Nanobody edits against a bacterial DUF433 domain-containing protein

Target, a DUF433 domain-containing protein: MKVRKRTELGQYIVADPDICHGQLTFKGTRIMVKSVLYYVAKDKDWDWIAQEYDGSVKREAIAEAVALANDALLEKMGEQRRAA

Starting nanobody, numbered sequentially along the chain: QVQLQESGGGLVQPGGSLRLSCAASGSTVLSPLMGWYRQAPGKQREPVAISYRSGIKNYAEPVKGRFTISRDNAQNKVYLQMNSLKPEDTAVYYCWLYRFSEAEASWGQGTQVTVSS

This is the structural model for those sequences.
């Protein structure tokens, strides 16, 4: 079993092996990206989501989470071989 | 693996402009996340601008309105147009790429940007 090292995925989001078992979280918190995306899927207002975490998750961080989810999906569906 | 090569750094006066370029090689896949980080002397490396495959772009607050990231997905290139440069923008700028399938980032060697009168 390999421990992944801390990797930033943008302005707000990080994968840190010492936090939530390496799940995506918002920098400086233990708030998981999946929890925020769940609220987005439940049609929660983004200002409400930000207030739910006392402002620790800005609207821009929510937008980054959505962008990452979209990019991960696109990468999974469009996996390609390396350049020859 | 993936190799990143930056260019376009240099010395410029305050208020000036520079355009950084980064070419990714070793992959035919559209990179999902590409962008720029910077590290000033004595400071931690920080994100500057991130371009998502979807077309969404995120900027660090100090550079919003002055810097513009763009990418050429067909050539796996990313660019950073830096306008209205300030002395506090002085740093080594690193090209950055992340692939979800490998859960690891790739970094360029860095290009120095110095903004000084």
């Amino acid at each position: 079993m390999k421990v992944r090292k801390r990797t930033e995925l943008g302005q707000y989001i990080v994968a840190d092996p010492d936090i939530c078992h390496g799940q995506l979280t918002f920098k400086g918190t233990r708030i998981m990206v999946k929890s925020v995306l769940y609220y987005v899927a439940k049609d929660k207002d983004w200002d409400w989501i930000a207030q739910e975490y006392d402002g620790s998750v800005k609207r821009e961080a929510i937008a980054e989470a959505v962008a990452l989810a979209n990019d991960a999906l696109l990468e999974k569906m469009g996996e390609q071989r390396r350049a020859a | 693996q993936v190799q990143l090569q930056e260019s376009g750094g240099g010395l410029v006066q305050p208020g000036g402009s520079l355009r950084l370029s980064c070419a990714a090689s070793g992959s035919t896949v559209l990179s999902p996340l590409m962008g720029w980080y910077r590290q000033a002397p004595g400071k931690q490396r920080e994100p500057v601008a991130i371009s998502y495959r979807s077309g969404i772009k995120n900027y660090a607050e100090p550079v919003k309105g002055r810097f513009t990231i763009s990418r050429d997905n067909a050539q796996n290139k990313v660019y950073l147009q830096m306008n209205s440069l300030k002395p506090e923008d002085t740093a080594v700028y690193y090209c950055w790429l992340y692939r979800f399938s490998e859960a690891e980032a790739s970094w360029g060697q860095g290009t120095q940007v110095t903004v000084s009168s």

Structures and outcomes were computed rather than measured, so every effect on binding is a prediction.

1. Tyrosine in place of the binder's Val29 (CDR1), with serine in place of Asn58 (CDR2), was predicted to improve binding over the starting design. Position 29 made no steady contact before or after. Asn58 had hydrogen-bonded to target Glu64, whereas the shorter serine only grazed Glu64 and Gln11. Binder Phe100 also gained contact with target Leu9. Neither edit could be credited alone, and both were carried forward in the new parent.

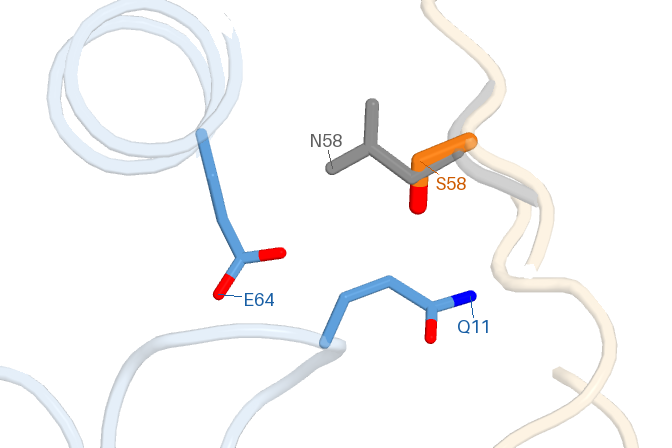
Serine in place of binder Asn58 near target Gln11 and Glu64, with the old side chain gray, the new one orange and target residues blue. In every panel, a dashed line is a polar contact in that particular model; the text counts only contacts that most of the models share.

2. Valine in place of Ser54 (CDR2) and serine in place of Tyr98 (CDR3) were expected to hurt severely. In the parent, the Ser54 backbone hydrogen-bonded to target Asp71, and Tyr98 lay against target Thr7 and Leu9. The candidate could not be placed reliably on the target. Losing the aromatic ring was a plausible cause, though the valine may have contributed.

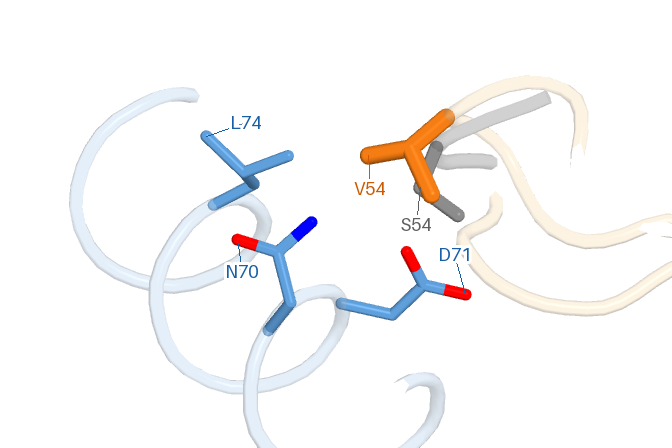
Valine in place of binder Ser54, with target Asn70, Asp71 and Leu74.

3. Serine in place of Pro32 (CDR1) was predicted to be neutral. Proline had no lasting contact, while serine touched target Asp71 and hydrogen-bonded to its backbone and to Glu75. Binder Arg53 and Phe100 lost contact with target Leu74 and Leu9, respectively, perhaps offsetting the new bonds. The parent was kept.

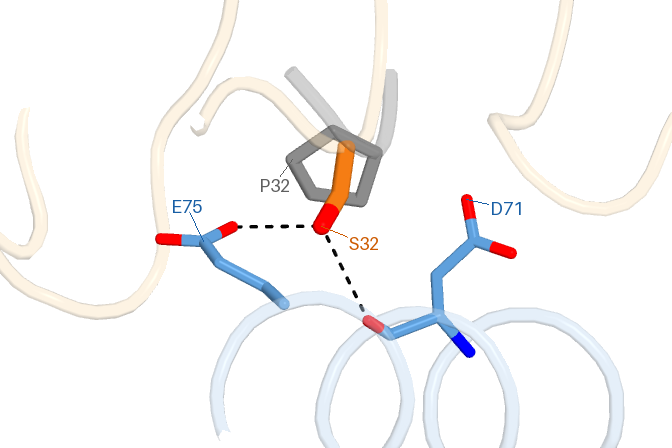
Serine in place of binder Pro32, with target Asp71 and Glu75.

4. Threonine in place of Pro32 was predicted to be tolerated, without benefit. Like proline, it formed no steady contact, and binder Phe100 lost touch with target Leu9. The edit was not retained.

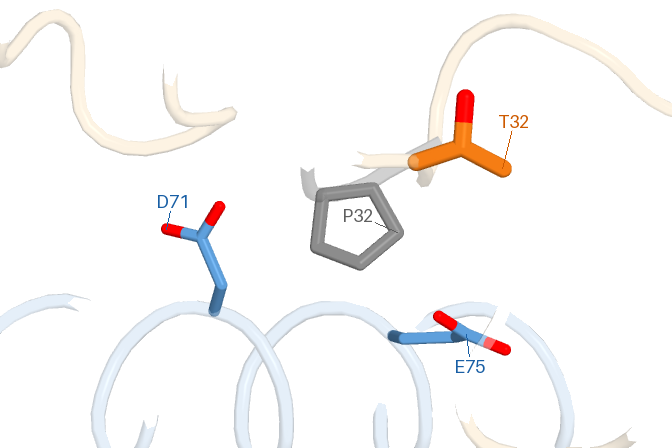
Threonine in place of binder Pro32, with target Asp71 and Glu75.

5. Phenylalanine in place of Leu30 (CDR1) and threonine in place of Ser101 (CDR3) were together predicted to be neutral. Position 30 traded packing against target Arg82 for Glu75. Threonine, which also carries a hydroxyl, preserved the backbone and side-chain hydrogen bonds to target Glu75 but lost the one to Glu79. The parent stayed unchanged.

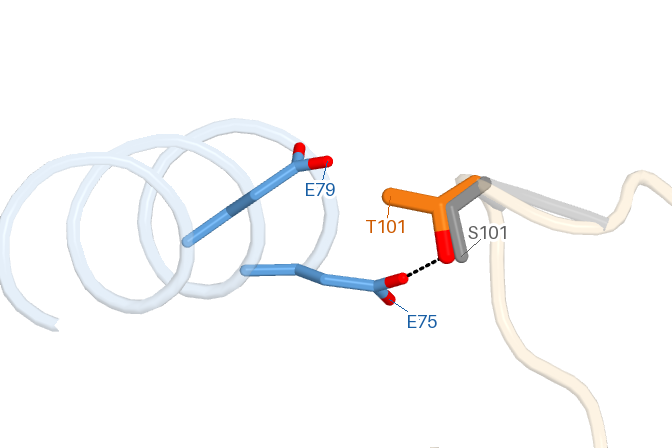
Threonine in place of binder Ser101, with target Glu75 and Glu79.

6. Serine in place of Ile50 (CDR2) was predicted to impair binding. Isoleucine had rested against target Gly10, which serine scarcely reached, and binder Pro47 lost contact with target Gln11. New hydrogen bonds from binder Tyr37 and Tyr52 to the target backbone at Glu8 and Leu9 apparently did not make up for the lost nonpolar bulk. Ile50 was kept.

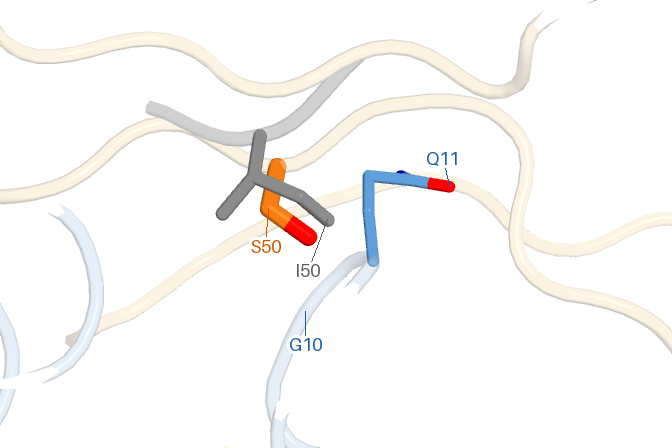
Serine in place of binder Ile50, with target Gly10 and Gln11.

7. Phenylalanine in place of Tyr98 was predicted to be advantageous. The ring still lay against target Thr7 and Leu9 and now also met Met1, suggesting that this largely nonpolar patch suited a ring without a hydroxyl. Elsewhere, binder Tyr29 gained packing against target Arg82, and binder Pro47 against target Gly10. This candidate became the parent.

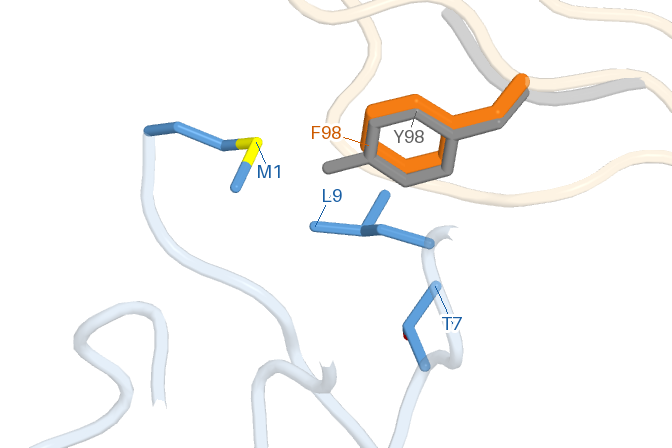
Phenylalanine in place of binder Tyr98, with target Met1, Thr7 and Leu9.

8. Lysine in place of Phe100 (CDR3) was predicted to be highly damaging. Phenylalanine had contacted target Met1, Asp71, Ala72 and Glu75, with a backbone hydrogen bond to Glu75. With lysine, no dependable bound arrangement emerged. Despite the acidic neighbors, a flexible, positive side chain seemed a poor substitute for a broad ring, and the edit was dropped.

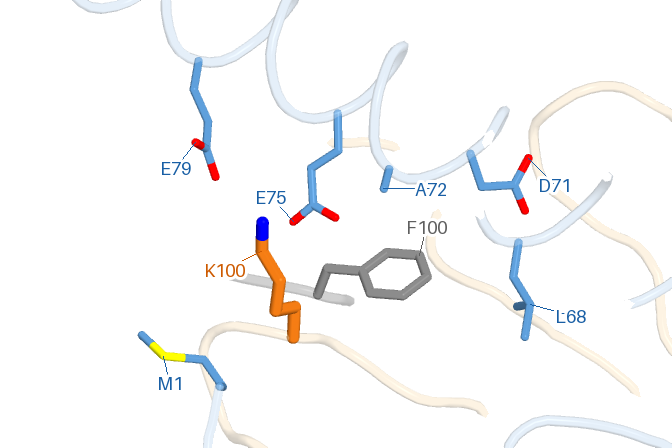
Lysine in place of binder Phe100, with target Met1, Asp71, Ala72 and Glu75.

9. Serine in place of Arg99 and glutamate in place of Ala103, both in CDR3, were predicted to diminish binding. Serine hydrogen-bonded to target Glu75, which arginine had only brushed. Glutamate, however, lost alanine's packing against target Met1 and Val3, and binder Tyr29 left target Arg82. A charge may have suited that nonpolar spot poorly, but the edits were not separated. Neither was kept.

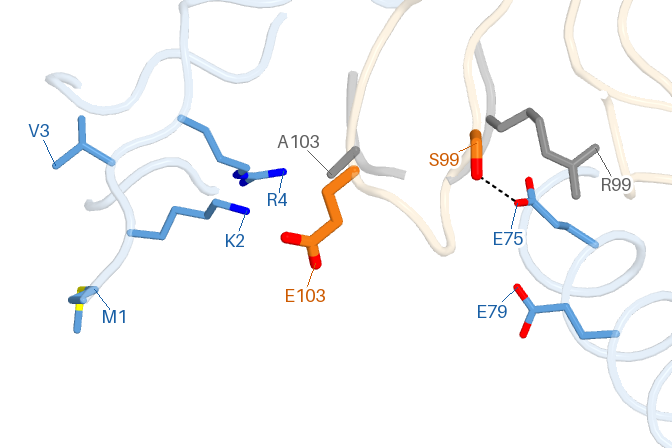
Glutamate in place of binder Ala103 and serine in place of Arg99, with target Met1, Val3 and Glu75.

10. Proline in place of Tyr52 (CDR2) was predicted to be strongly deleterious. Tyrosine had hydrogen-bonded to target Glu64 and covered Ala67, Leu68 and Asp71 along a helix, while proline merely grazed Asp71. The binder's framework residues Tyr37 and Pro47 lost their contacts with the target loop, although new packing appeared on target Leu9 and Val3. Ring loss and backbone restriction probably both mattered. The parent stood.

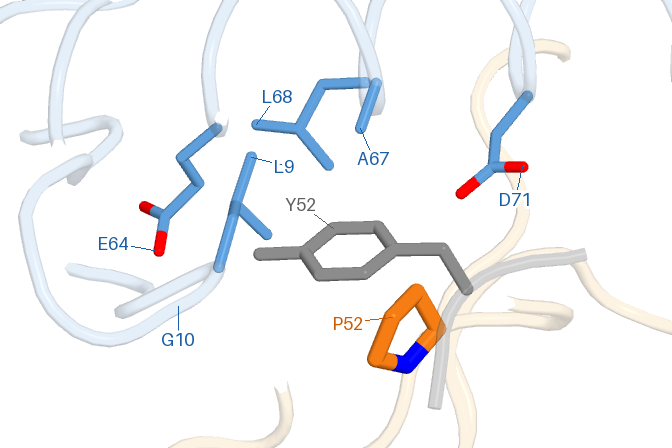
Proline in place of binder Tyr52, with target Glu64, Ala67, Leu68 and Asp71.

11. Aspartate in place of Ser58 and tryptophan in place of Phe100 were together expected to help. The larger ring kept target Met1, Ala72 and Glu75, added Leu9, Leu24 and Leu68, and hydrogen-bonded to Asp71, as a phenyl ring cannot. Asp58 brought a negative charge close to target Glu64. Binder Tyr52 and Ser54 lost their hydrogen bonds to the target, and binder Tyr37 its packing on target Glu8. Tryptophan seemed the likelier source of the gain, though this pairing could not establish that. Both edits entered the parent.

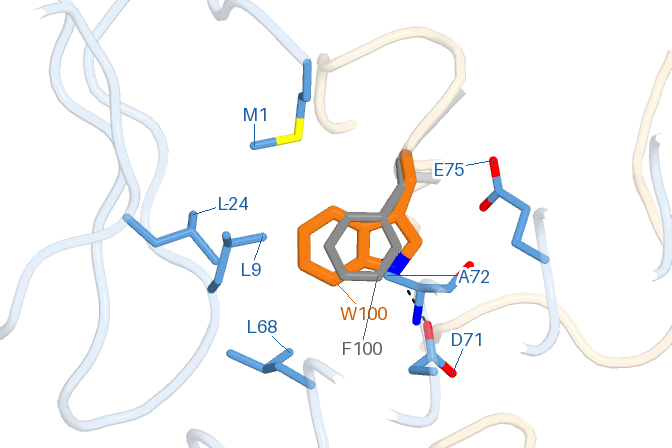
Tryptophan in place of binder Phe100, with target Met1, Leu9, Leu24, Leu68 and Asp71.

12. Glycine in place of Ser31 (CDR1), with phenylalanine in place of Tyr52, was predicted to impair binding greatly. Glycine brushed target Asp71 where serine had no steady contact, and phenylalanine lay against target Ala67 and Leu68 just as tyrosine had. The contacts did not explain so large a loss. Both edits were discarded.

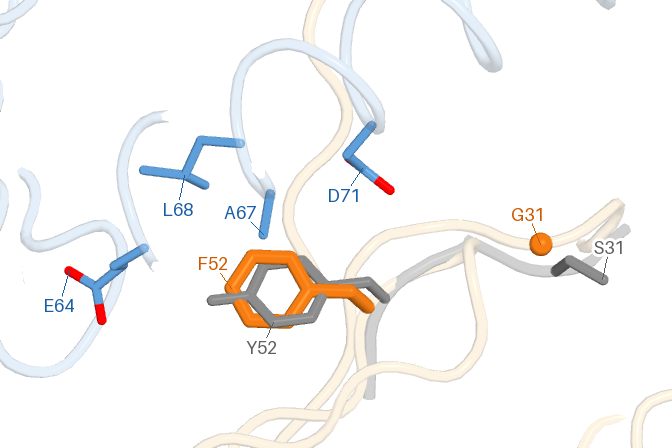
Phenylalanine in place of binder Tyr52 and glycine in place of Ser31, with target Ala67, Leu68 and Asp71.

13. Proline in place of Leu33 (CDR1) and serine in place of Arg53 (CDR2) were predicted to be severely damaging. Proline retained little of leucine's packing against target Asp71. Serine kept the backbone hydrogen bond to Asp71 but lost arginine's packing and its salt bridges to target Asp71 and Glu75. The binder shifted, making new contacts through its Leu30 and Ser31 while losing others at target Met1, Gly10 and Arg82. Either edit could have been responsible, and neither was kept.

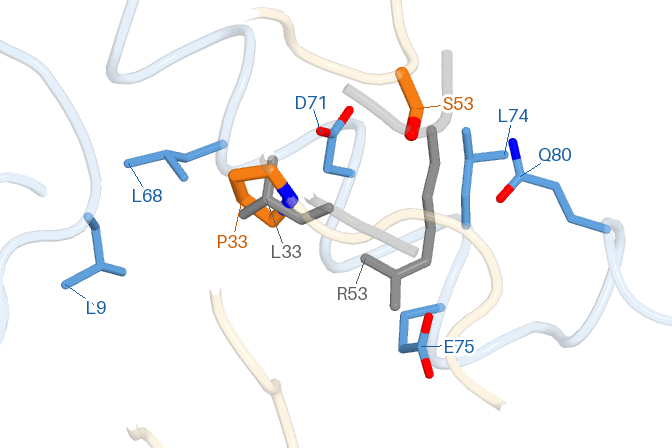
Serine in place of binder Arg53 and proline in place of Leu33, with target Asp71, Leu74 and Glu75.

14. On its own, phenylalanine in place of Tyr52 was expected to hurt. The ring kept target Ala67 and Leu68 and added Asp71, but binder Arg53 lost its salt bridge to target Glu75, and binder Ser101 its hydrogen bond to target Glu79. The tyrosine hydroxyl had no bond to the target in this parent, so its role may have been indirect. The loss was smaller than in candidate 12, implying that Gly31 had added harm there. Tyr52 stayed.

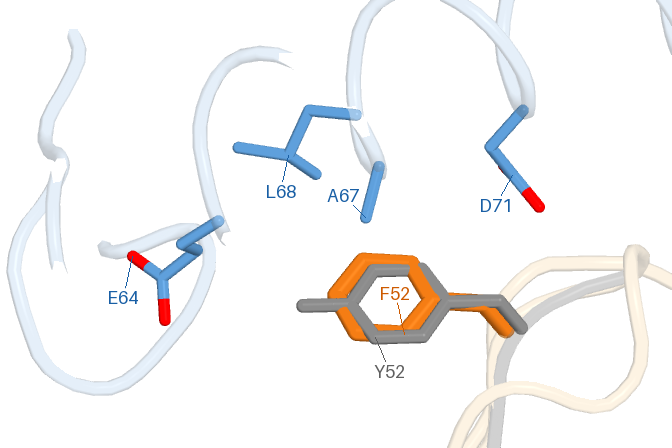
Phenylalanine in place of binder Tyr52, with target Glu64, Ala67, Leu68 and Asp71.

15. Serine in place of Asp58 was predicted to boost binding. Serine made no steady contact, so the gain probably came from relieving repulsion between aspartate and target Glu64. This candidate became the parent. It differed from candidate 7 only by Trp100, which isolated the tryptophan as a predicted benefit.

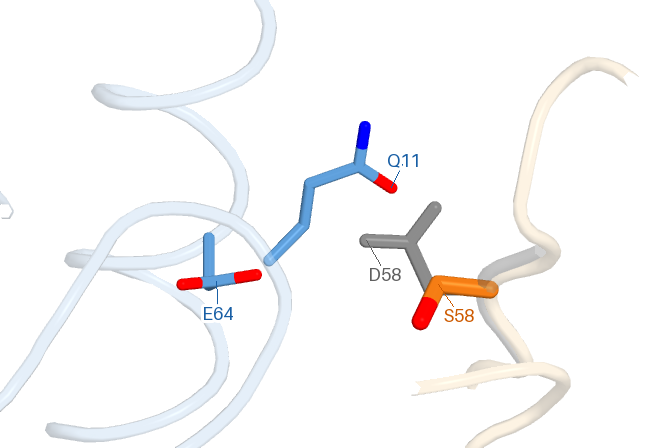
Serine in place of binder Asp58, with target Gln11 and Glu64.

16. On the new parent, glycine in place of Ser31 and phenylalanine in place of Tyr52 were predicted to be deleterious. Position 31 had no lasting contact in either form. The ring at 52 kept target Ala67 and Leu68 but lost Asp71, and binder Tyr37 lost its hydrogen bond to the backbone of target Gly10. Glycine may also have loosened CDR1. The pair was not retained.

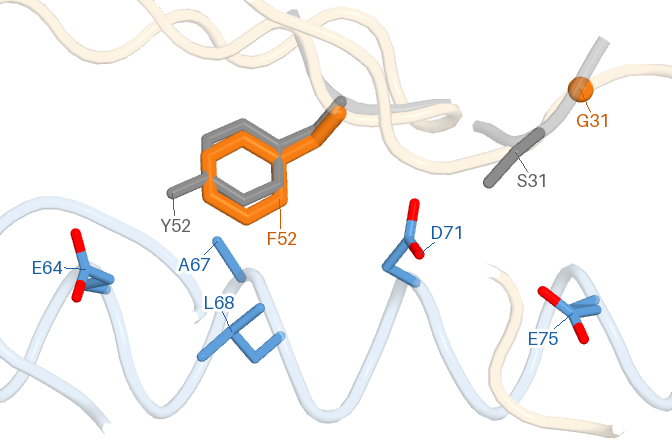
Phenylalanine in place of binder Tyr52 and glycine in place of Ser31, with target Ala67, Leu68, Asp71 and Glu75.

17. Serine in place of Arg53 and phenylalanine in place of Trp100 were predicted to diminish binding. Serine added a hydrogen bond to target Asp71 but gave up arginine's packing on Asp71 and Leu74. Phenylalanine lacked tryptophan's reach to target Leu24 and its hydrogen bond to Asp71. Binder Tyr52 gained a bond to target Glu64, while binder Tyr37 lost its bond to target Gly10. The result fitted a preference for tryptophan, though serine's share was unresolved. The parent was kept.

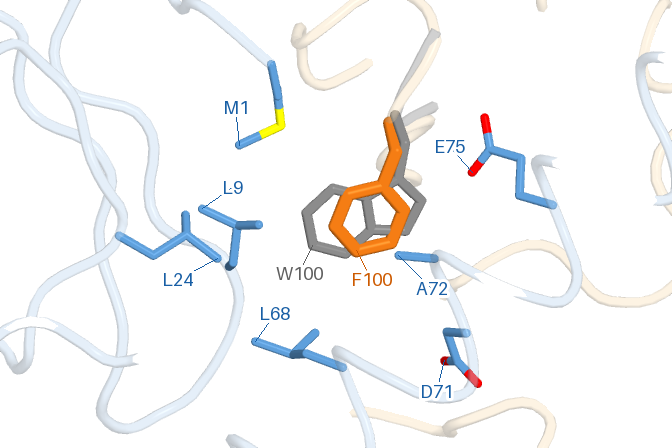
Phenylalanine in place of binder Trp100, with target Leu9, Leu24, Leu68 and Asp71.

18. Asparagine in place of Leu33 was expected to hurt badly. Packing against target Asp71 gave way to a hydrogen bond, and the binder shifted. Its Tyr52 lost packing on Asp71, its Arg53 lost the backbone bond to that residue, and its Pro47 left target Gly10. New contacts with target Glu8 and Glu64 did not compensate, suggesting that leucine helped seat the binder against the helix. The edit was dropped.

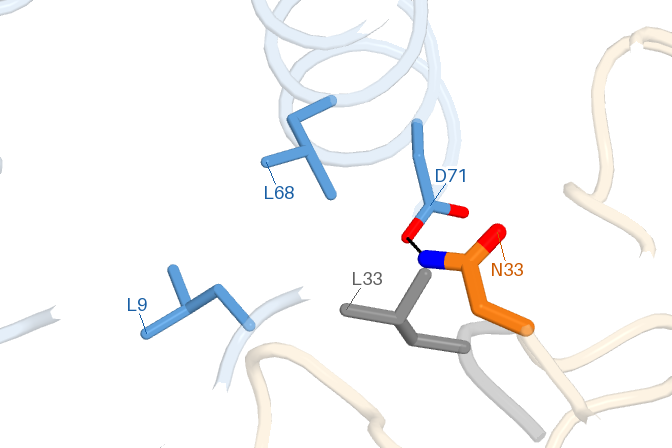
Asparagine in place of binder Leu33, with target Leu9, Leu68 and Asp71.

Candidate 15 was the best overall. Its Tyr29, Ser58, Phe98 and Trp100 were together predicted to improve binding greatly over the starting design, and its interface was modeled with confidence.

Final nanobody: QVQLQESGGGLVQPGGSLRLSCAASGSTYLSPLMGWYRQAPGKQREPVAISYRSGIKSYAEPVKGRFTISRDNAQNKVYLQMNSLKPEDTAVYYCWLFRWSEAEASWGQGTQVTVSS

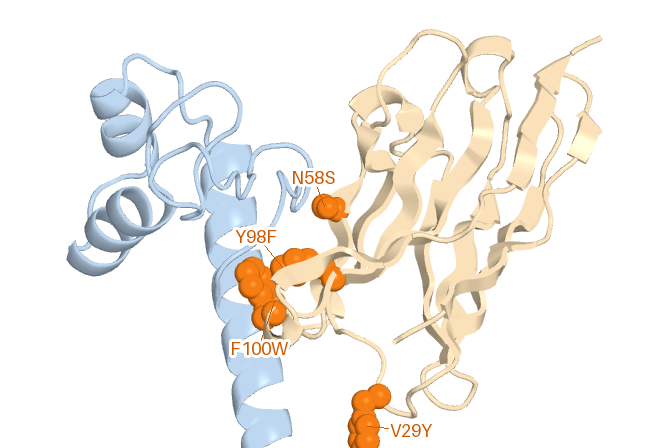
The whole final complex, with the target pale blue, the binder pale orange and side chains that differ from the start as orange spheres.

The predictions favored a binder that laid aromatic and nonpolar side chains across the target's N-terminal loop region and its helical face around Asp71. In CDR3, that meant tryptophan at 100, spanning target Met1, Leu9, Leu24 and Leu68 while hydrogen-bonding to Asp71, and phenylalanine at 98 against target Met1, Thr7 and Leu9. The favored design also kept a small hydroxyl side chain at 101 for target Glu75 and Glu79, and alanine at 103 for target Met1 and Val3. Elsewhere on the binder, the predictions favored leucine at 33, isoleucine at 50, tyrosine at 52 and uncharged serine at 58. Support for Arg53 and Tyr29 came only from paired edits, while position 32 tolerated serine or threonine.

The predictions disfavored an acidic side chain beside target Glu64, lysine at binder position 100, loss of the ring or hydroxyl at 52, and glycine at 31 alongside Phe52. Trading nonpolar packing for a polar side chain at 33 or 50 was expected to hurt even when new hydrogen bonds formed.